The starting design was a 113-residue nanobody directed at a bacterial DarT domain-containing protein, whose sequence here may represent a single domain. Nothing was assayed, and all structures and effects on binding are model predictions.

Target sequence: MTALNKIYLFRMTHIENIPHILQYGITHRNSQYSNKNYIPIGDNSIISTRNHYPLNSGKTIGDYIPFYFAIRTPMLYVIQKGFNGVASTKPTNIIYCVTSVQKILDSNLNFIFTDGHANNNLTSEYSKSQVYNIENILDHEAINCKDWKDENDLDKKRRKEAEFLLEADLPLNNILGYICYDKEAKDRLISYGIDVNKIVVRRQYYF

Starting nanobody: QVQLQESGGGLVQAGGSLRLSCAASGNTFRIYAMGWYRQAPGKEREFVAAINRLGVTAYADSVKGRFTISRDNAKNTVYLQMNSLKPEDTAVYYCASLSLDYWGQGTQVTVSS

Residues are numbered sequentially along each chain, without an antibody numbering scheme. In the binder's CDR1, Tyr32 rested on target Asn121 and Ala33 on target Tyr53. In CDR2, Ala50 and Asn52 lay against target Pro54, Asn52 hydrogen-bonded to that proline's backbone and to target Asn56, and Val56 also touched Asn56. Framework Tyr37 hydrogen-bonded to target His52 and the Ser48 backbone, while framework Phe47 leaned on the same histidine.

In CDR3, Leu98 packed against target Thr49 and Tyr53, and Ser99 hydrogen-bonded to target Asn121. Binder Asp101 bonded to target Ser45 and touched Ile46, but sat close to the like charge of target Asp43.

## Trial 1: positions 50 and 99

The first trial evaluated Ala50 to Glu with Ser99 to Thr, and the result was a looser predicted binder than the starting design. The variant could not be placed reliably, so its contacts were unknown. A charged side chain may have suited the nonpolar ring of target Pro54 poorly, but the effect of the threonine could not be separated out.

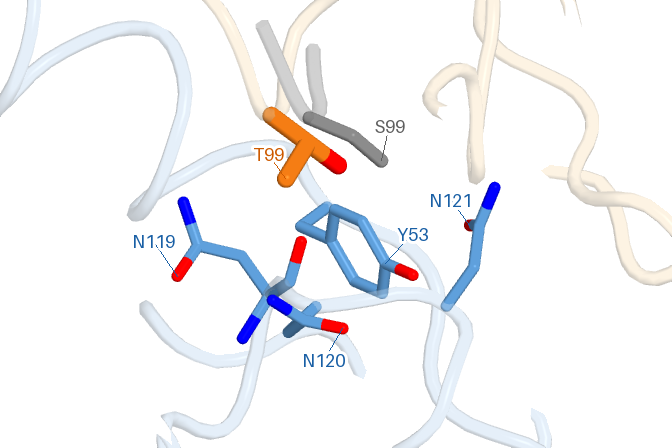
Ser99 to Thr, overlaid on the earlier pose near target Tyr53 and Asn121, with the old side chain gray, the new one orange and target residues blue. Here and below, any dashes link polar atoms that lie close in one sampled model; the text follows the consensus of the predictions, so the two can differ.

## Trial 2: positions 50 and 99

The variant combining Ala50 to His and Ser99 to Met was compared with the starting design, and its predicted binding was worse. No dependable pose emerged. Histidine added bulk beside target Pro54, and methionine removed the hydroxyl that had bonded to target Asn121. Either could have been responsible.

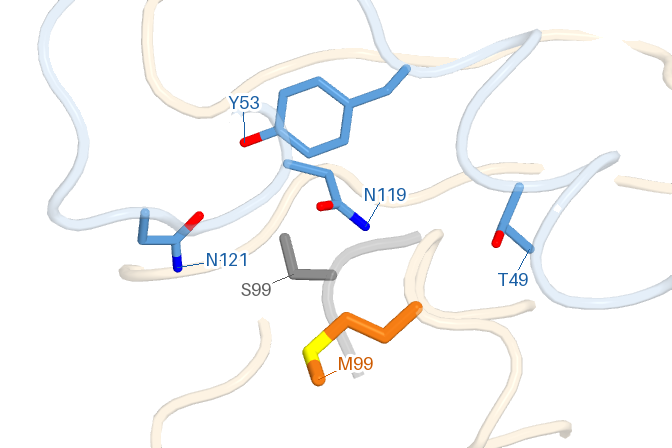
Ser99 to Met, overlaid on the earlier pose near target Thr49, Tyr53, Asn119 and Asn121.

## Trial 3: positions 29 and 99

Modeling suggested that Phe29 to Ile with Ser99 to Asp tightened binding, and this variant became the current lead. Where serine had bonded to target Asn121, aspartate hydrogen-bonded to that residue's backbone and to target Tyr53, also packing against the tyrosine. Binder Ile31 gained contact with Asn121.

A carboxylate can accept hydrogen bonds from several directions, which plausibly let it bridge these two parts of the target. Position 29 made no stable contact before or after, although an indirect contribution could not be excluded.

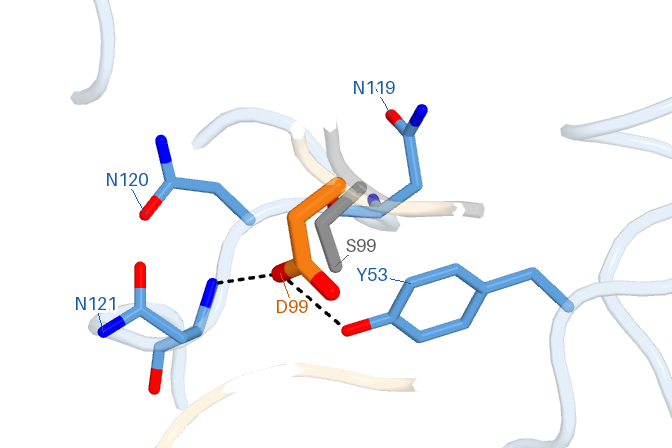
Ser99 to Asp beside target Tyr53, Asn119, Asn120 and Asn121.

## Trial 4: positions 33 and 98

This trial evaluated Ala33 to Leu with Leu98 to Ile, giving a much looser predicted binder than the current lead. Both original residues had packed against target Tyr53, and the variant had no reliable pose. Enlarging one side chain while moving the branch point of the other may have spoiled the fit around that ring.

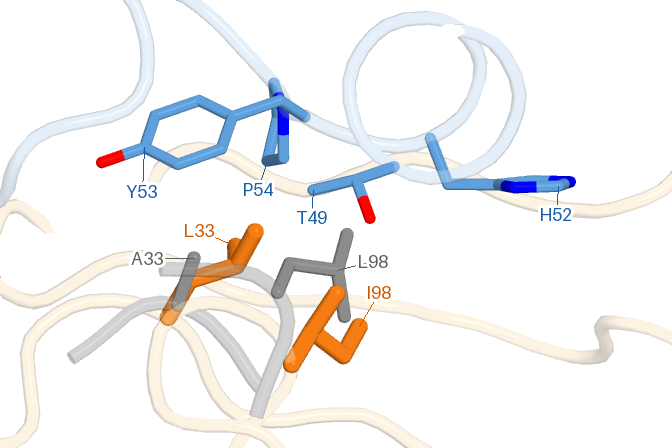
Ala33 to Leu and Leu98 to Ile near target Thr49, His52, Tyr53 and Pro54.

## Trial 5: positions 31 and 33

The variant carrying Ile31 to Leu and Ala33 to Phe was judged far worse than the current lead in predicted binding. Ile31 had touched target Asn121 and Ala33 target Tyr53, but the new complex was too uncertain to interpret. Together with trial 4, this suggested little room at position 33, though neither trial changed it alone.

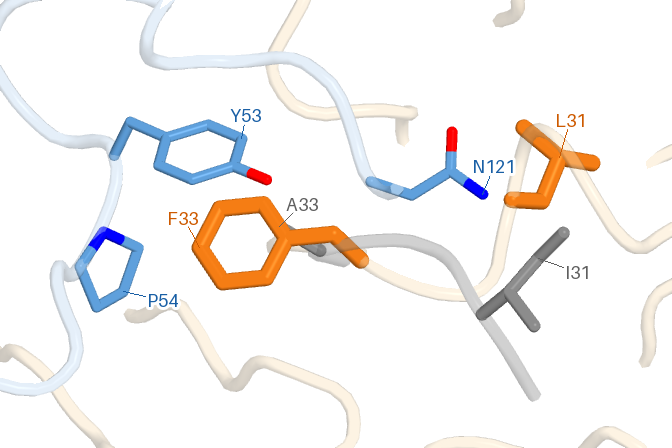
Ile31 to Leu and Ala33 to Phe, overlaid on the earlier pose near target Tyr53, Pro54 and Asn121.

## Trial 6: position 99

The model indicated that Asp99 to Asn loosened binding relative to the current lead, and it left the pose unresolved. Asparagine is nearly the same shape as aspartate, but it lacks the charge and swaps an acceptor oxygen for a donor group. The bonds to target Tyr53 and the Asn121 backbone may therefore have depended on the carboxylate.

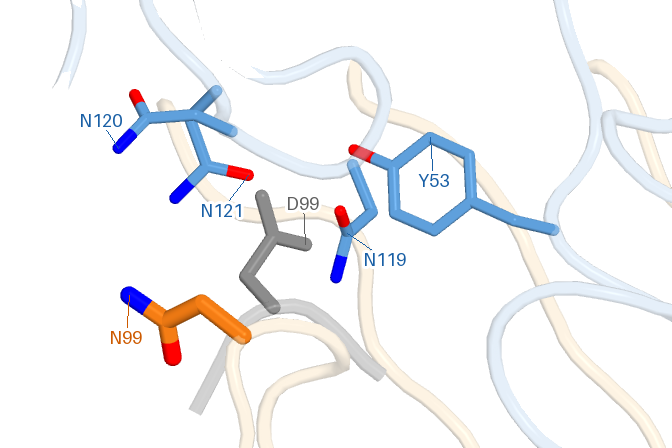
Asp99 to Asn beside target Tyr53, Asn119, Asn120 and Asn121.

## Trial 7: position 32

The substitution under evaluation was Tyr32 to Thr, which produced a looser predicted binder than the current lead. Tyrosine had packed against target Asn121, whereas threonine only grazed it. Binder Ile31 also lost its contact there, and Asp99 lost its hydrogen bonds to target Tyr53 and the Asn121 backbone. The short side chain may have given this edge of the interface too little support.

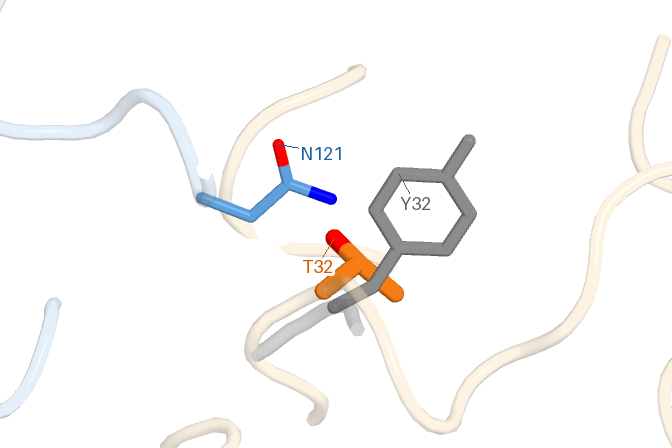
Tyr32 to Thr beside target Asn121.

## Trial 8: position 50

The Ala50 to Met variant was compared with the current lead, and its computed binding was far worse. No credible pose was obtained. Methionine is nonpolar like alanine, so this single substitution pointed to size as the likely problem against target Pro54.

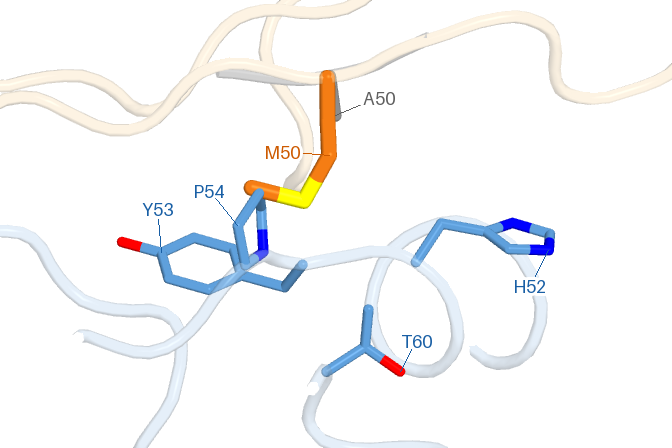
Ala50 to Met, overlaid on the earlier pose near target His52, Tyr53, Pro54 and Thr60.

## Trial 9: positions 52 and 99

Modeling suggested that Asn52 to Phe with Asp99 to Leu greatly loosened binding relative to the current lead. The variant's placement was uncertain. Neither new side chain could form the hydrogen bonds of its predecessor, which had linked position 52 to target Asn56 and the Pro54 backbone, and position 99 to target Tyr53 and the Asn121 backbone. Both losses may have contributed.

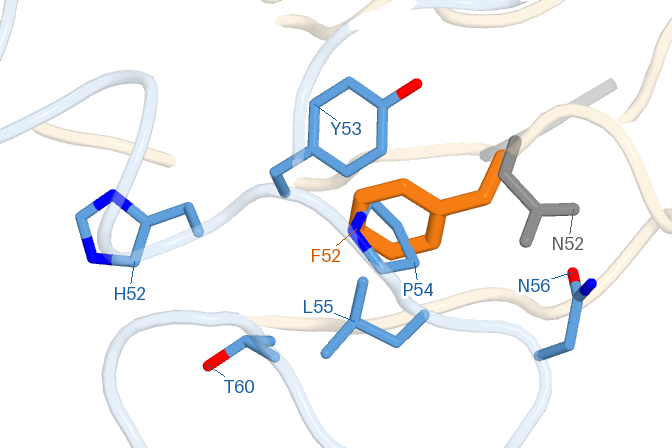
Asn52 to Phe, overlaid on the earlier pose near target His52, Pro54, Leu55 and Asn56.

## Trial 10: position 50

This trial evaluated Ala50 to Leu, and the resulting binder was predicted to hold the target more loosely than the current lead. The pose shifted, with leucine lying against target His52 and Tyr53 instead of Pro54. Binder Tyr37 gained contacts with target Ser45 and Thr49, and binder Glu44 bonded to target Asn44.

Meanwhile, CDR1 lost the packing of Ile31 and Tyr32 on target Asn121 and of Ala33 on target Tyr53. The larger residue apparently displaced the nanobody, and the new contacts did not compensate.

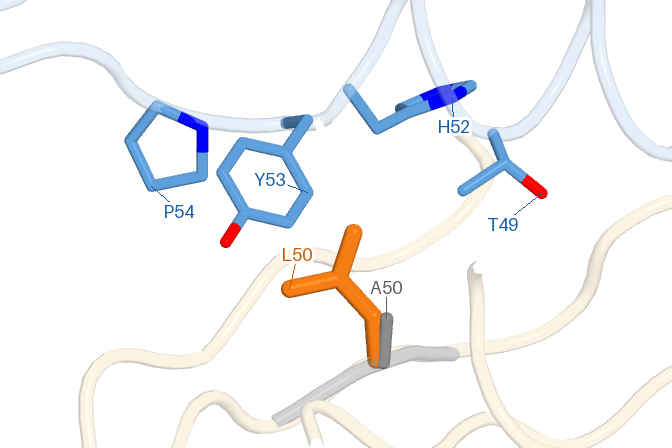
Ala50 to Leu, with the old binder overlaid on the new pose, near target Thr49, His52, Tyr53 and Pro54.

## Trial 11: positions 30 and 100

The variant with Arg30 to Ser and Leu100 to Thr was judged better in predicted binding, and it replaced the current lead. Neither position touched the target consistently before or after, and a hydrogen bond from binder Arg53 to the target Asn121 backbone disappeared. The contacts did not explain the gain.

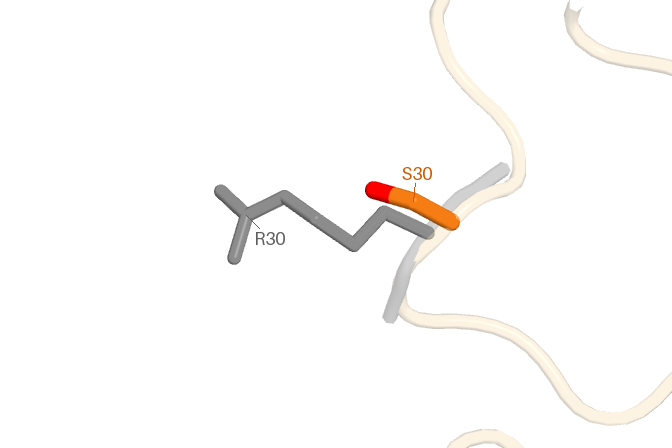
Arg30 to Ser, with no target residue near enough to be drawn.

## Trial 12: position 99

The modeled complex suggested that Asp99 to Ala greatly loosened binding relative to the current lead. Alanine only brushed target Asn119 and Asn121, giving up the hydrogen bonds and the packing on target Tyr53. Binder Glu44, Arg45 and the Leu98 backbone gained contacts with target Ile46, Ile47 and Thr49, respectively, but these apparently could not replace the aspartate.

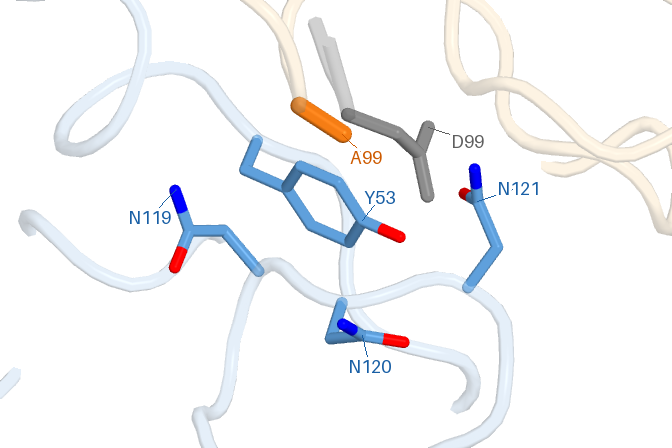
Asp99 to Ala beside target Tyr53, Asn119, Asn120 and Asn121.

## Trial 13: position 32

The substitution evaluated was Tyr32 to Arg, and the variant was predicted to bind about as tightly as the current lead, which was retained. Arginine made only marginal contact with target Asn121. Binder Asp99 lost its contacts with target Tyr53 and the Asn121 backbone but formed a different hydrogen bond to Asn121, while binder Arg53 regained its bond to that backbone. These replacements may explain why arginine was tolerated where threonine was not.

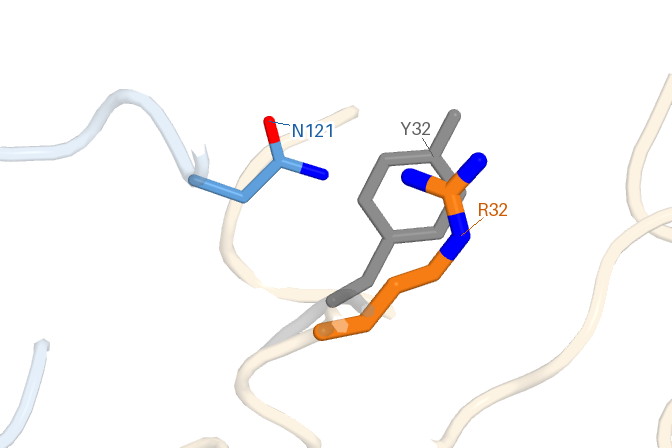
Tyr32 to Arg beside target Asn121.

## Trial 14: position 57

The Thr57 to Phe variant was compared with the current lead, and its predicted binding was worse. Threonine had lightly touched target Pro54, whereas phenylalanine found no stable partner. Binder Arg53 again bonded to the target Asn121 backbone, and these small changes offered no clear reason for the decline.

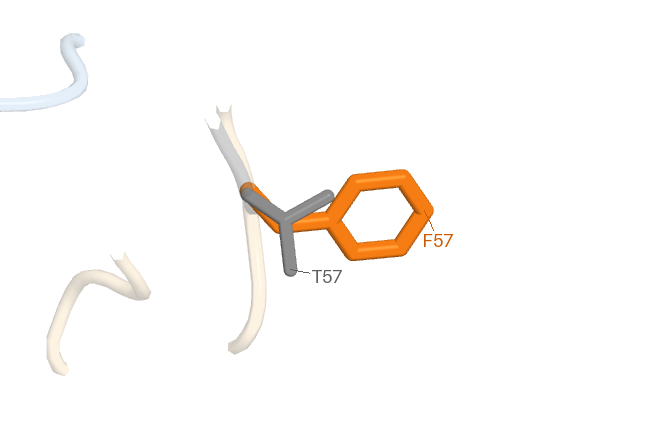
Thr57 to Phe, with no target residue near enough to be drawn.

## Trial 15: position 50

Modeling suggested that Ala50 to Leu, now made in the lead containing Ser30 and Thr100, greatly loosened binding. This time no trustworthy pose was found. The result agreed with trials 8 and 10 in implying that the space against target Pro54 suited a small side chain.

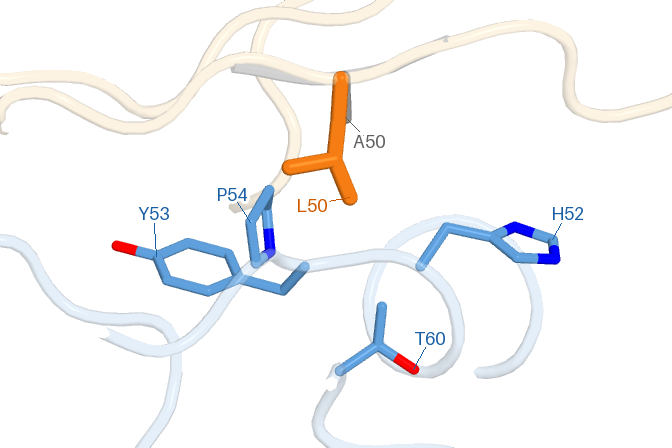
Ala50 to Leu, overlaid on the earlier pose near target His52, Tyr53, Pro54 and Thr60.

## Trial 16: positions 98 and 99

This trial evaluated Leu98 to Trp with Asp99 to Ser, yielding a much looser predicted binder than the current lead. The model could not settle on a placement. Tryptophan may have been too large where leucine had met target Tyr53, and restoring serine removed the neighboring carboxylate, so neither substitution could be singled out.

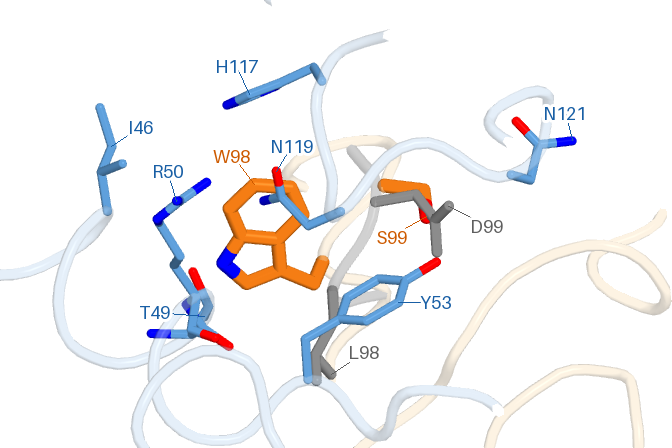
Leu98 to Trp and Asp99 to Ser, overlaid on the earlier pose near target Thr49, Tyr53, Asn119 and Asn121.

## Trial 17: position 54

The Leu54 to Glu variant was judged better than the current lead in predicted binding and was carried forward. Leucine had scarcely reached target Asn56, while glutamate packed against it. A longer, polar side chain probably suited this amide better, although no hydrogen bond between them was seen. Binder Arg53 also recovered its bond to the target Asn121 backbone, but that bond had not tracked earlier outcomes.

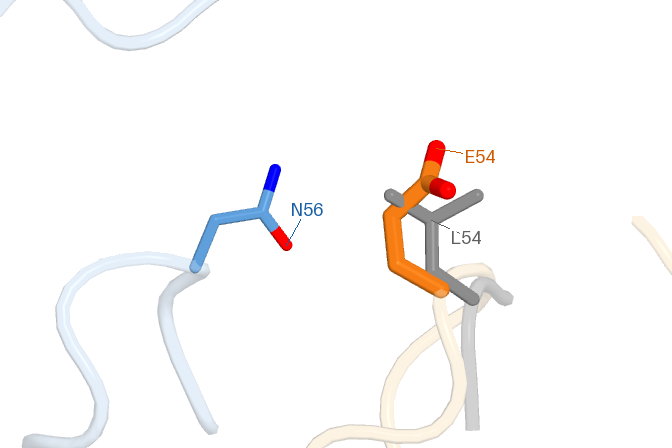
Leu54 to Glu beside target Asn56.

## Trial 18: position 31

The modeled complex suggested that Ile31 to His tightened binding, and the variant became the current lead. Both side chains made only slight contact with target Asn121. Framework Trp103 gained packing against target Ile47, which hinted at a small adjustment in how the nanobody sat, but the local contacts did not account for the improvement.

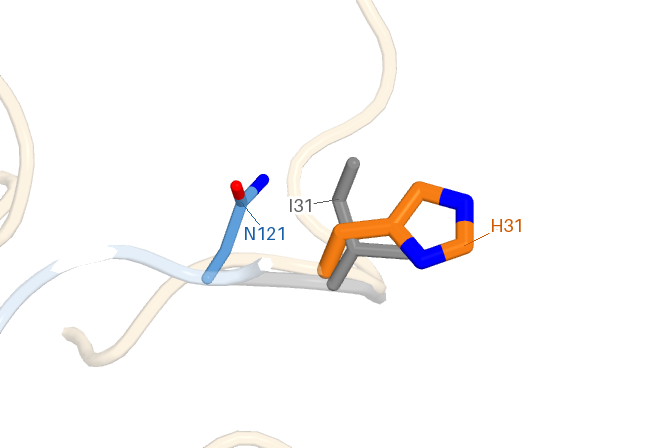
Ile31 to His beside target Asn121.

## The resulting design and the target's preferences

The best design came from trial 18 and carried Phe29 to Ile, Arg30 to Ser, Ile31 to His, Leu54 to Glu, Ser99 to Asp and Leu100 to Thr. It was predicted to bind far better than the starting nanobody, with a confidently modeled interface.

Final nanobody: QVQLQESGGGLVQAGGSLRLSCAASGNTISHYAMGWYRQAPGKEREFVAAINREGVTAYADSVKGRFTISRDNAKNTVYLQMNSLKPEDTAVYYCASLDTDYWGQGTQVTVSS

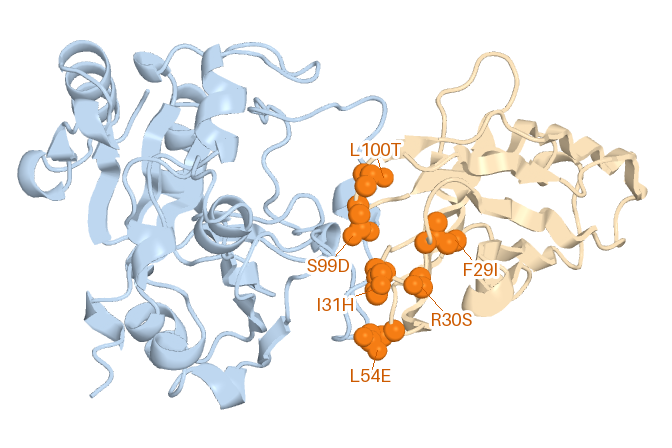
The whole final complex, with the target pale blue, the binder pale orange and side chains that differ from the start as orange spheres.

The interface centered on the target's helical Thr49 and His52 and its loop residues Tyr53, Pro54, Asn56 and Asn121. Binder Tyr37, Phe47, Leu98 and Trp103 supplied aromatic and aliphatic packing around the helical residues, although the framework positions were never varied.

The predictions favored aspartate at binder position 99, between target Tyr53 and Asn121, and a small alanine at position 50 against target Pro54. They favored glutamate over leucine at position 54 beside target Asn56, histidine over isoleucine at 31, and tyrosine or arginine over threonine at 32. Keeping the small Ala33, the hydrogen-bonding Asn52 and the aliphatic Leu98 was also favored, though only on the evidence of paired substitutions. The predictions argued against phenylalanine at 57 and, most consistently, against adding bulk at 50 or removing the carboxylate at 99.